The starting design is a 118-residue nanobody with no well-defined place on its target, a DUF6093 family protein from Pseudonocardiaceae (possibly just one domain of it). All structures and binding outcomes here are computer predictions, not measurements.

Target sequence: MTAQDAVMAGRRAAEALMQDTCVIRPIVGEATDPTTGVVTPVYGAPVYEGKCKLQQPKGGYPSNPDAGEHQWTLVPLFLHLPVDGSGSVEVDHHVEMTGSFDPRNVGRVLRIRSSDRKTFATATRFVVEEVAG

Starting nanobody: EVQLVESGGGLVQPGGSLRLSCTASGMISSNYAMGWYRQAPGNQRELAATITNRGLTYYADSVKGRFTISRDKNTVYLQMNSLKPEDTAVYYCHLLSDDDWGDFVHYWGQGTQVTVSS

Here is the predicted structure of the unmutated complex.
Amino acid sequence: MTAQDAVMAGRRAAEALMQDTCVIRPIVGEATDPTTGVVTPVYGAPVYEGKCKLQQPKGGYPSNPDAGEHQWTLVPLFLHLPVDGSGSVEVDHHVEMTGSFDPRNVGRVLRIRSSDRKTFATATRFVVEEVAG
Amino acid sequence: EVQLVESGGGLVQPGGSLRLSCTASGMISSNYAMGWYRQAPGNQRELAATITNRGLTYYADSVKGRFTISRDKNTVYLQMNSLKPEDTAVYYCHLLSDDDWGDFVHYWGQGTQVTVSS
């Protein structure tokens, strides 16, 4: 069995490990409250709805070793999506967590910062960060 | 590294039963799925059944109601009842786990032959 065949076969099991749910939307505009000056995004139609896995790596993620000493910087969040159906998800789209075994995750809004799409990926992995509020 | 050891295959008549087992050894993360994939000659390998470490199960439509997956510690079992000739395949144990860097790691057994014929 080739490495490609092994990875493709494993995508179903990866989906079984994705026990969170989310909705992912592009930003198509902004609205500014004229009184407060608060800017909020205006969303387009969802580009993804379904299963996902939000994960913070154990022990932090390796950072640039020449960046100097940091106590707790560079603790990234990863969002895993099924490869099938996630192809329209892009950097700067917003992710709203709609379901999770950890209820503290529900309602969190995250921004996609980068993708780590690999040839023969078991799942599509994104680096995400929390959006304030 | 993780090693998978399967057993339980063989030859059985239609309508019969077999029980497959697979034991995982080595360092396994706290979040994993174990299960069985099968491959008949000339076909792609397909998922038959999987179970997570939390006990969530998934079955392919072709085996629902006939196969039951269960787990006891690091061993998974596939009880195959009401076997049909179309169930003839090599059955591979599979383990999918996280690594420390937020990726998925695959492990495969060597496979065990199940043959259903009169």

Numbering runs sequentially along each chain, without an antibody scheme. Every swap is in the binder, and each design is compared with the reference, the best design so far.

The first design combines p.Leu56Phe in CDR2 with p.Gly102Pro in CDR3, and predicted affinity is essentially unchanged. An aromatic ring and a stiffer backbone leave the nanobody without a definite binding mode.

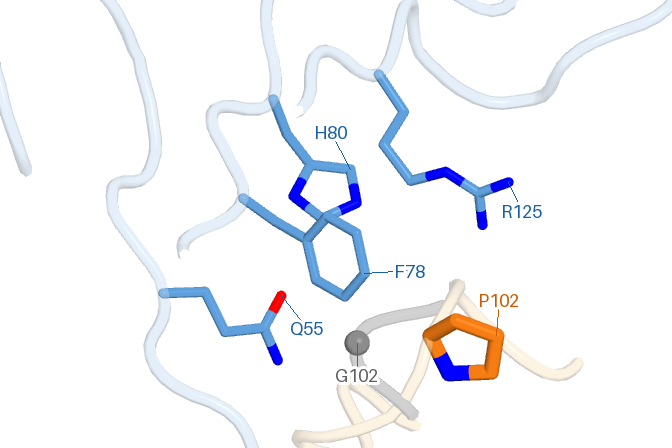
The p.Gly102Pro site with target Gln55, Phe78, His80 and Arg125, showing the old side chain in gray, the new in orange and target residues in blue. Each close-up shows one of several predicted models, with close polar atoms joined by dashes; the description keeps to bonds found in a majority of the models.

With p.Asp98Pro and p.His106Asn, both in CDR3, predicted affinity is lower. Proline restricts the loop and asparagine removes a ring, but neither this design nor the reference docks reliably, so contacts cannot explain the drop.

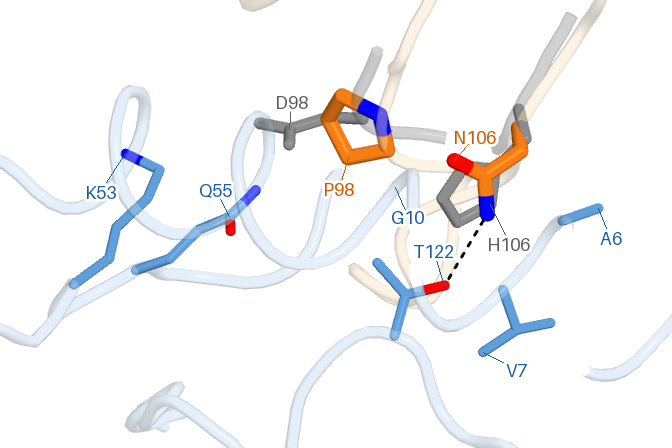
The p.Asp98Pro and p.His106Asn sites with target Val7, Lys53, Gln55 and Thr122.

Pairing p.Ser30Gly in CDR1 with p.Phe104Asp in CDR3 is expected to reduce affinity. Trading a hydrophobic ring for a charge may remove useful surface, although the placement remains too uncertain to tell.

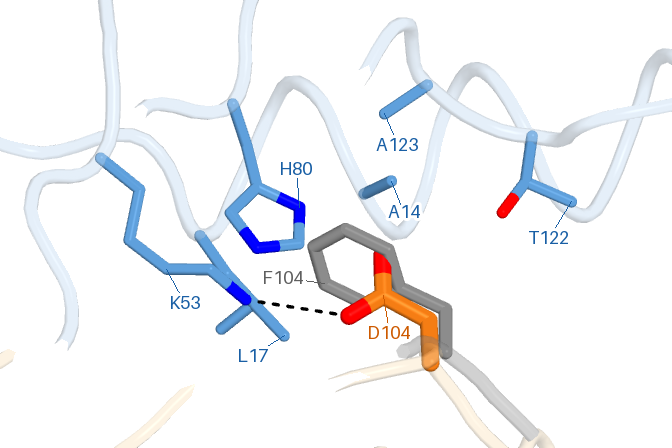
The p.Phe104Asp site with target Ala14, Leu17, His80 and Thr122.

Two CDR2 swaps, p.Arg54Val and p.Leu56Asn, leave predicted affinity about level. The loop sheds a positive charge and shifts its hydrophobic side chain, and still no clear interface forms.

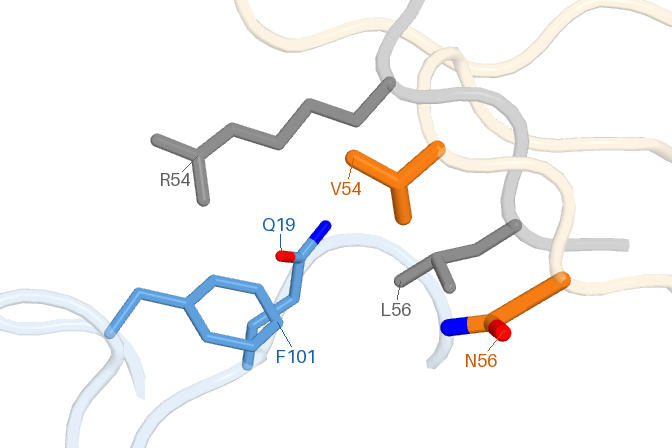
The p.Arg54Val and p.Leu56Asn sites with target Gln19 and Phe101.

For p.Arg54Thr in CDR2 with p.Trp101Asp in CDR3, predicted affinity again holds steady. Two large side chains become small and polar, while the binding mode stays unresolved.

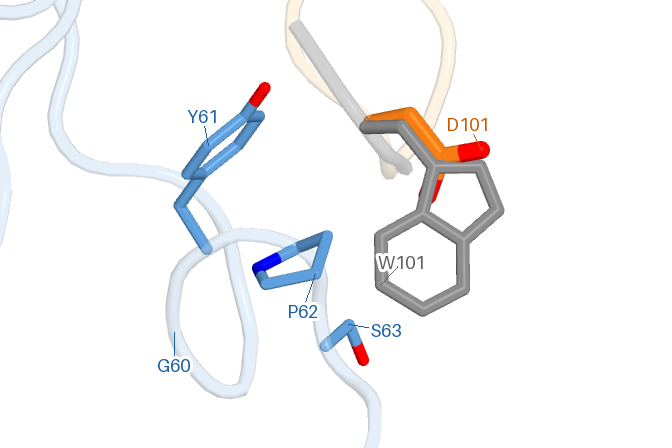
The p.Trp101Asp site with target Gly60, Tyr61, Pro62 and Ser63.

Next come p.Ser30Asp and p.Gly102Ala, with no appreciable change in predicted affinity. Binder Asp30 finds no consistent partner. Ala102 rests against target Gln55, Pro57 and Phe78, and its backbone hydrogen-bonds to target His80. These contacts bring no overall gain, so the starting design remains the reference.

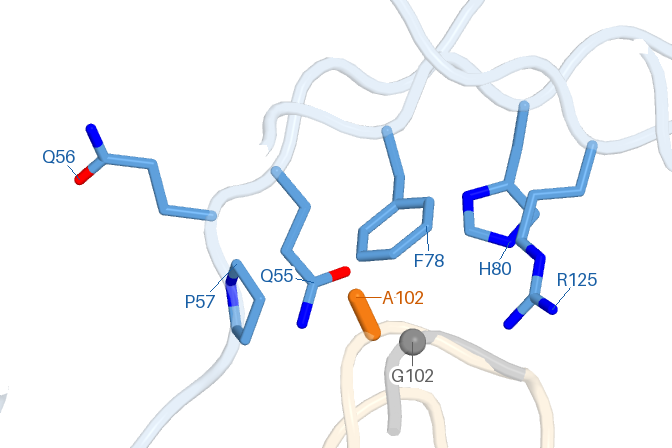
The p.Gly102Ala site with target Gln55, Pro57, Phe78 and His80.

The CDR3 pair p.Asp98Leu and p.Trp101Leu is expected to enhance affinity greatly. The nanobody now has a defined position. Its Leu98 lies against target Lys53, Gln55 and His80, while Leu101 only brushes target Pro57, Lys58, Phe78 and Arg125. Polar residues offer nonpolar surface along their carbon chains and ring faces, which leucine can cover without the cost of burying a charge. That is a plausible source of the gain, but removing the bulky tryptophan may also matter. Both swaps are carried into the new reference.

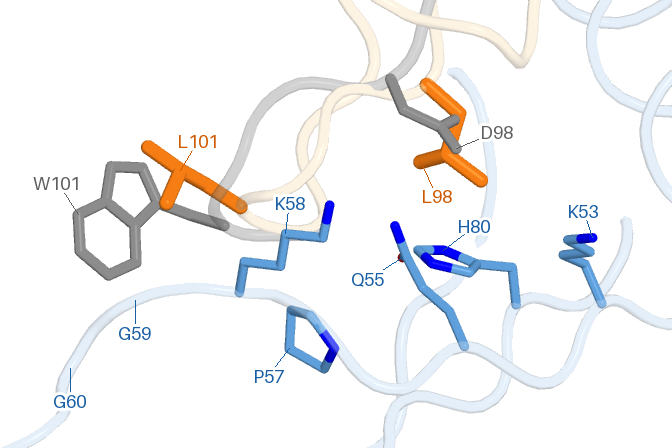
The p.Asp98Leu and p.Trp101Leu sites with target Lys53, Gln55, Pro57, Lys58 and His80.

When p.Ala33Pro in CDR1 joins p.Leu101Phe in CDR3, predicted affinity is much lower. In the reference, binder Ala33 touches Leu17 on the target's helix and Leu101 makes only glancing contact. Now the placement is uncertain again. Proline may distort the backbone at 33, or an aromatic ring may fit poorly at 101.

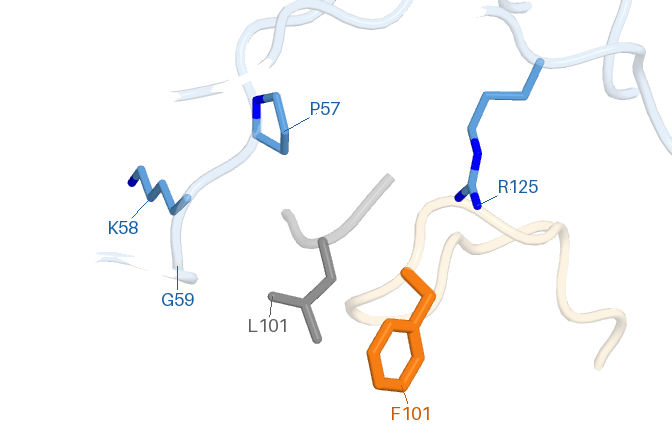
The p.Leu101Phe variant overlaid on the earlier pose, with target Pro57, Lys58 and Arg125.

Introducing p.Asn53Tyr in CDR2 and p.Leu98Trp in CDR3 is expected to reduce affinity sharply. Binder Asn53 grazes target Leu17 in the reference, and Leu98 fits against target Lys53, Gln55 and His80. With large rings at both positions, no dependable binding mode survives, perhaps because one or both crowd the target.

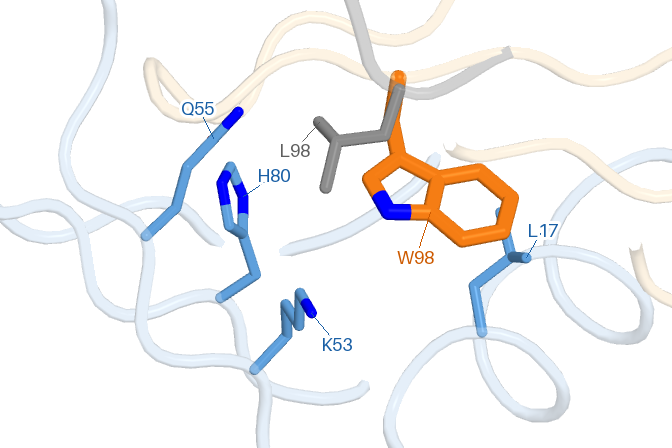
The p.Leu98Trp variant overlaid on the earlier pose, with target Leu17, Lys53, Gln55 and His80.

With p.Asn31Asp in CDR1 and p.Arg54Gln in CDR2, predicted affinity is higher. Binder Asn31 only skims target Leu17 and Lys53, whereas Asp31, similar in shape but negatively charged, forms a salt bridge with that lysine. Gln54 keeps the arginine's contact with target Phe101. The salt bridge is the likeliest explanation, though it is not tested alone.

Other contacts shift too. Binder Tyr58 gains a hydrogen bond to target Arg12, and the Leu101 backbone gains one to target Arg125. Binder Asp100 loses its backbone bond with target Lys58, and Trp108 leaves target Ala9. This design becomes the reference.

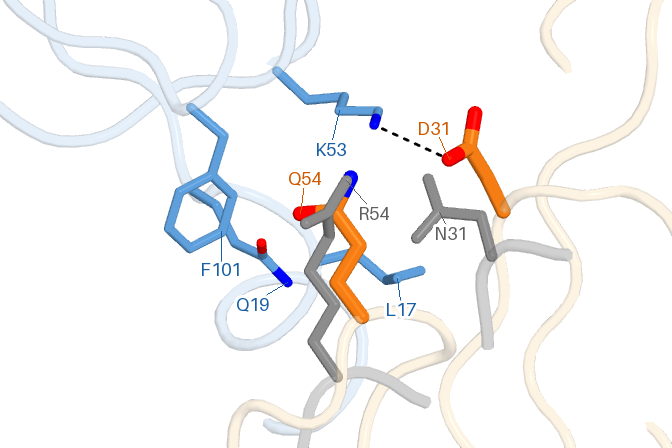
The p.Asn31Asp and p.Arg54Gln sites with target Leu17, Gln19, Lys53 and Phe101.

Predicted affinity is far lower after p.Leu96Val and p.Gly102Leu, both in CDR3. The reference sets Leu96 against target Ala13, Ala14, Leu17 and Thr122, and the Gly102 backbone hydrogen-bonds to target Arg125. The variant has no settled position. Valine may be too short to reach the helix, or leucine too bulky for the place glycine occupies.

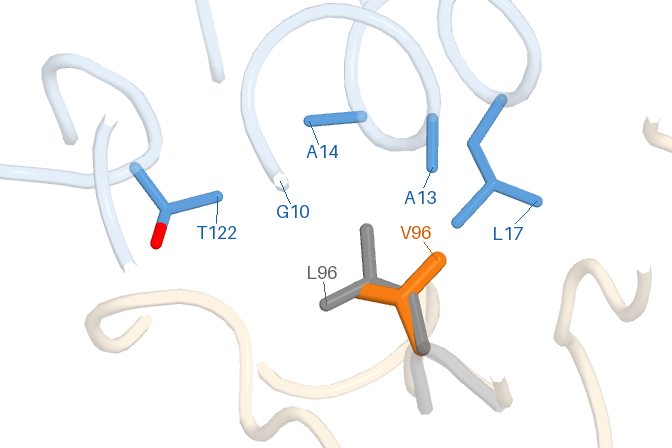
The p.Leu96Val variant overlaid on the earlier pose, with target Ala13, Ala14, Leu17 and Thr122.

Another CDR3 pair, p.Leu98Asp and p.Val105Tyr, is expected to reduce affinity substantially. The defined interface disappears, including the contacts of binder Leu98 with target Lys53, Gln55 and His80. Val105 has no regular partner to lose, so suspicion falls on the return to aspartate, although tyrosine could disturb the loop. Despite the nearby lysine, position 98 seems to prefer a medium-sized nonpolar side chain.

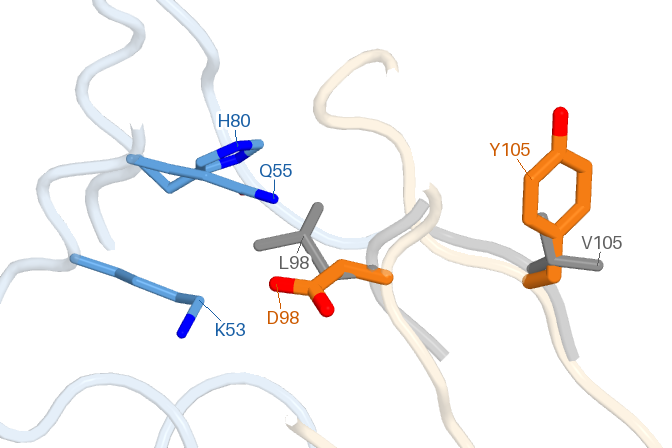
The p.Leu98Asp and p.Val105Tyr sites with target Lys53, Gln55 and His80.

Combining p.Tyr58Ile in CDR2 with p.Phe104Trp in CDR3 is expected to enhance affinity. Binder Ile58 exchanges the tyrosine's hydrogen bond to target Arg12 for nonpolar contact with Arg12 and Ala16. Trp104 keeps the phenylalanine's neighbors, target Ala14, Leu17, His80, Thr122 and Ala123, and adds a hydrogen bond to His80. Tryptophan's ring NH lets it serve a largely nonpolar pocket with a polar edge, though either swap could drive the gain.

Elsewhere, binder Leu56 meets target Ala16, and Asp100 recovers its backbone bond with target Lys58. Binder Gln54 and His106 part from target Phe101 and Gly10, respectively, and the Leu101 backbone loses its bond to target Arg125. Both swaps enter the reference.

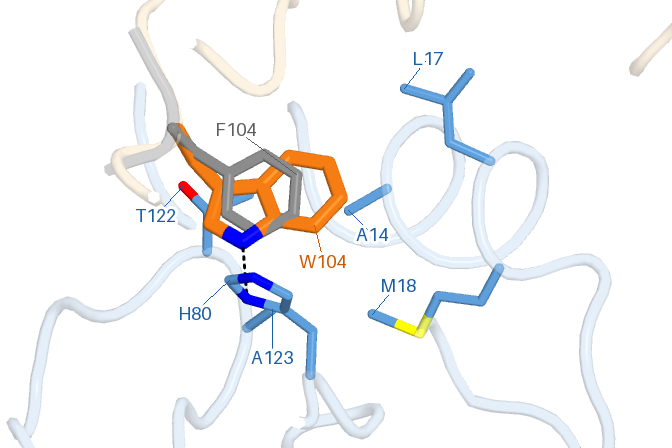
The p.Phe104Trp site with target Ala14, Leu17, His80, Thr122 and Ala123.

For p.Ala33Val in CDR1 with p.His106Ala in CDR3, predicted affinity is much lower. In the reference, Ala33 touches target Leu17, while His106 lies against target Val7 and Thr122 and hydrogen-bonds to the threonine. The variant no longer docks consistently. Alanine cannot replace the histidine's reach or bonding, and branched valine may be too large at 33.

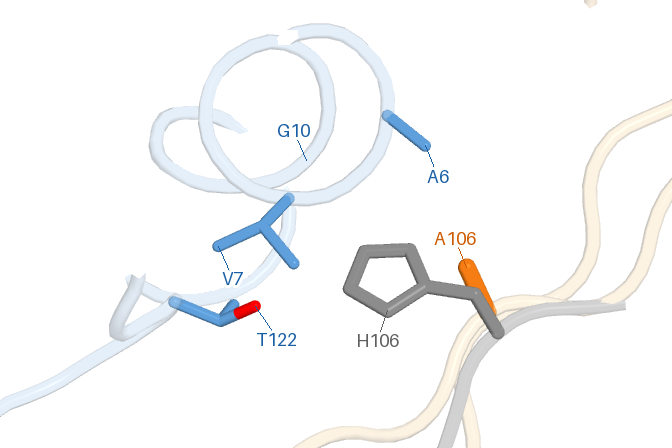
The p.His106Ala variant overlaid on the earlier pose, with target Ala6, Val7, Gly10 and Thr122.

The CDR3 swaps p.Leu96Thr and p.Asp99Lys give a lower predicted affinity. Binder Leu96 covers target Ala13, Ala14 and Thr122, but Thr96 reaches only Ala13. Lys99 preserves the backbone hydrogen bond to target Gln55. Binder Ala33 and His106 pick up target Ala13 and Gly10, respectively, while Asp100 loses its backbone bond with target Lys58. As with valine, a shorter side chain at 96 probably leaves space unfilled, although a positive charge near the target's lysines may also contribute.

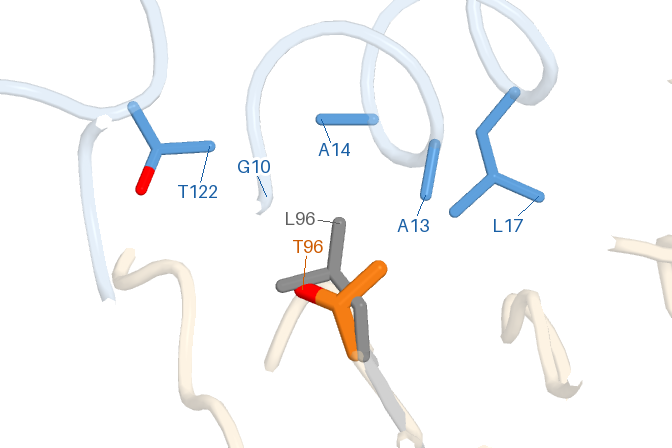
The p.Leu96Thr site with target Ala13, Ala14, Leu17 and Thr122.

The best design overall carries p.Asn31Asp, p.Arg54Gln, p.Tyr58Ile, p.Asp98Leu, p.Trp101Leu and p.Phe104Trp. Its predicted affinity is far higher than that of the starting design, and its interface is modelled with confidence.

Final nanobody: EVQLVESGGGLVQPGGSLRLSCTASGMISSDYAMGWYRQAPGNQRELAATITNQGLTIYADSVKGRFTISRDKNTVYLQMNSLKPEDTAVYYCHLLSLDDLGDWVHYWGQGTQVTVSS

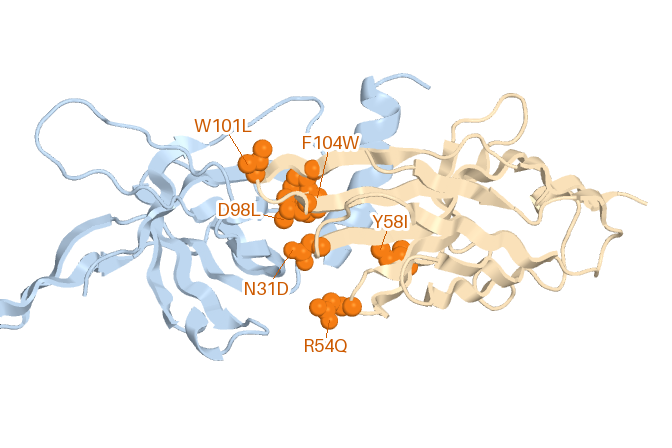
The whole final complex, with the target in pale blue, the binder in pale orange and side chains that differ from the start as orange spheres.

For this target, the predictions favor nonpolar cover along the helix from Ala6 to Leu17. The binder supplies it with a small Ala33, a full-length Leu96, and Thr52, Leu56 and Ile58 in CDR2, assisted by framework Tyr37, Leu47 and Trp108. Where that helix meets the strands, they favor a large aromatic able to hydrogen-bond at binder 104, histidine at 106, and leucine at 98 against target Lys53, Gln55 and His80.

Around this core, the modelled interface pairs acids with the target's bases: binder Asp31 with Lys53 and binder Asp103 with Arg125. The backbone of binder residues 99, 100 and 102 bonds to target Gln55, Lys58 and Arg125, respectively.

Because every swap comes paired with another, the cautions for single positions are inferences. The predictions argue against shortening binder 96 or 106, enlarging 33, placing bulk at 102 or large rings at 53, 98 or 101, and putting aspartate at 98 or 104.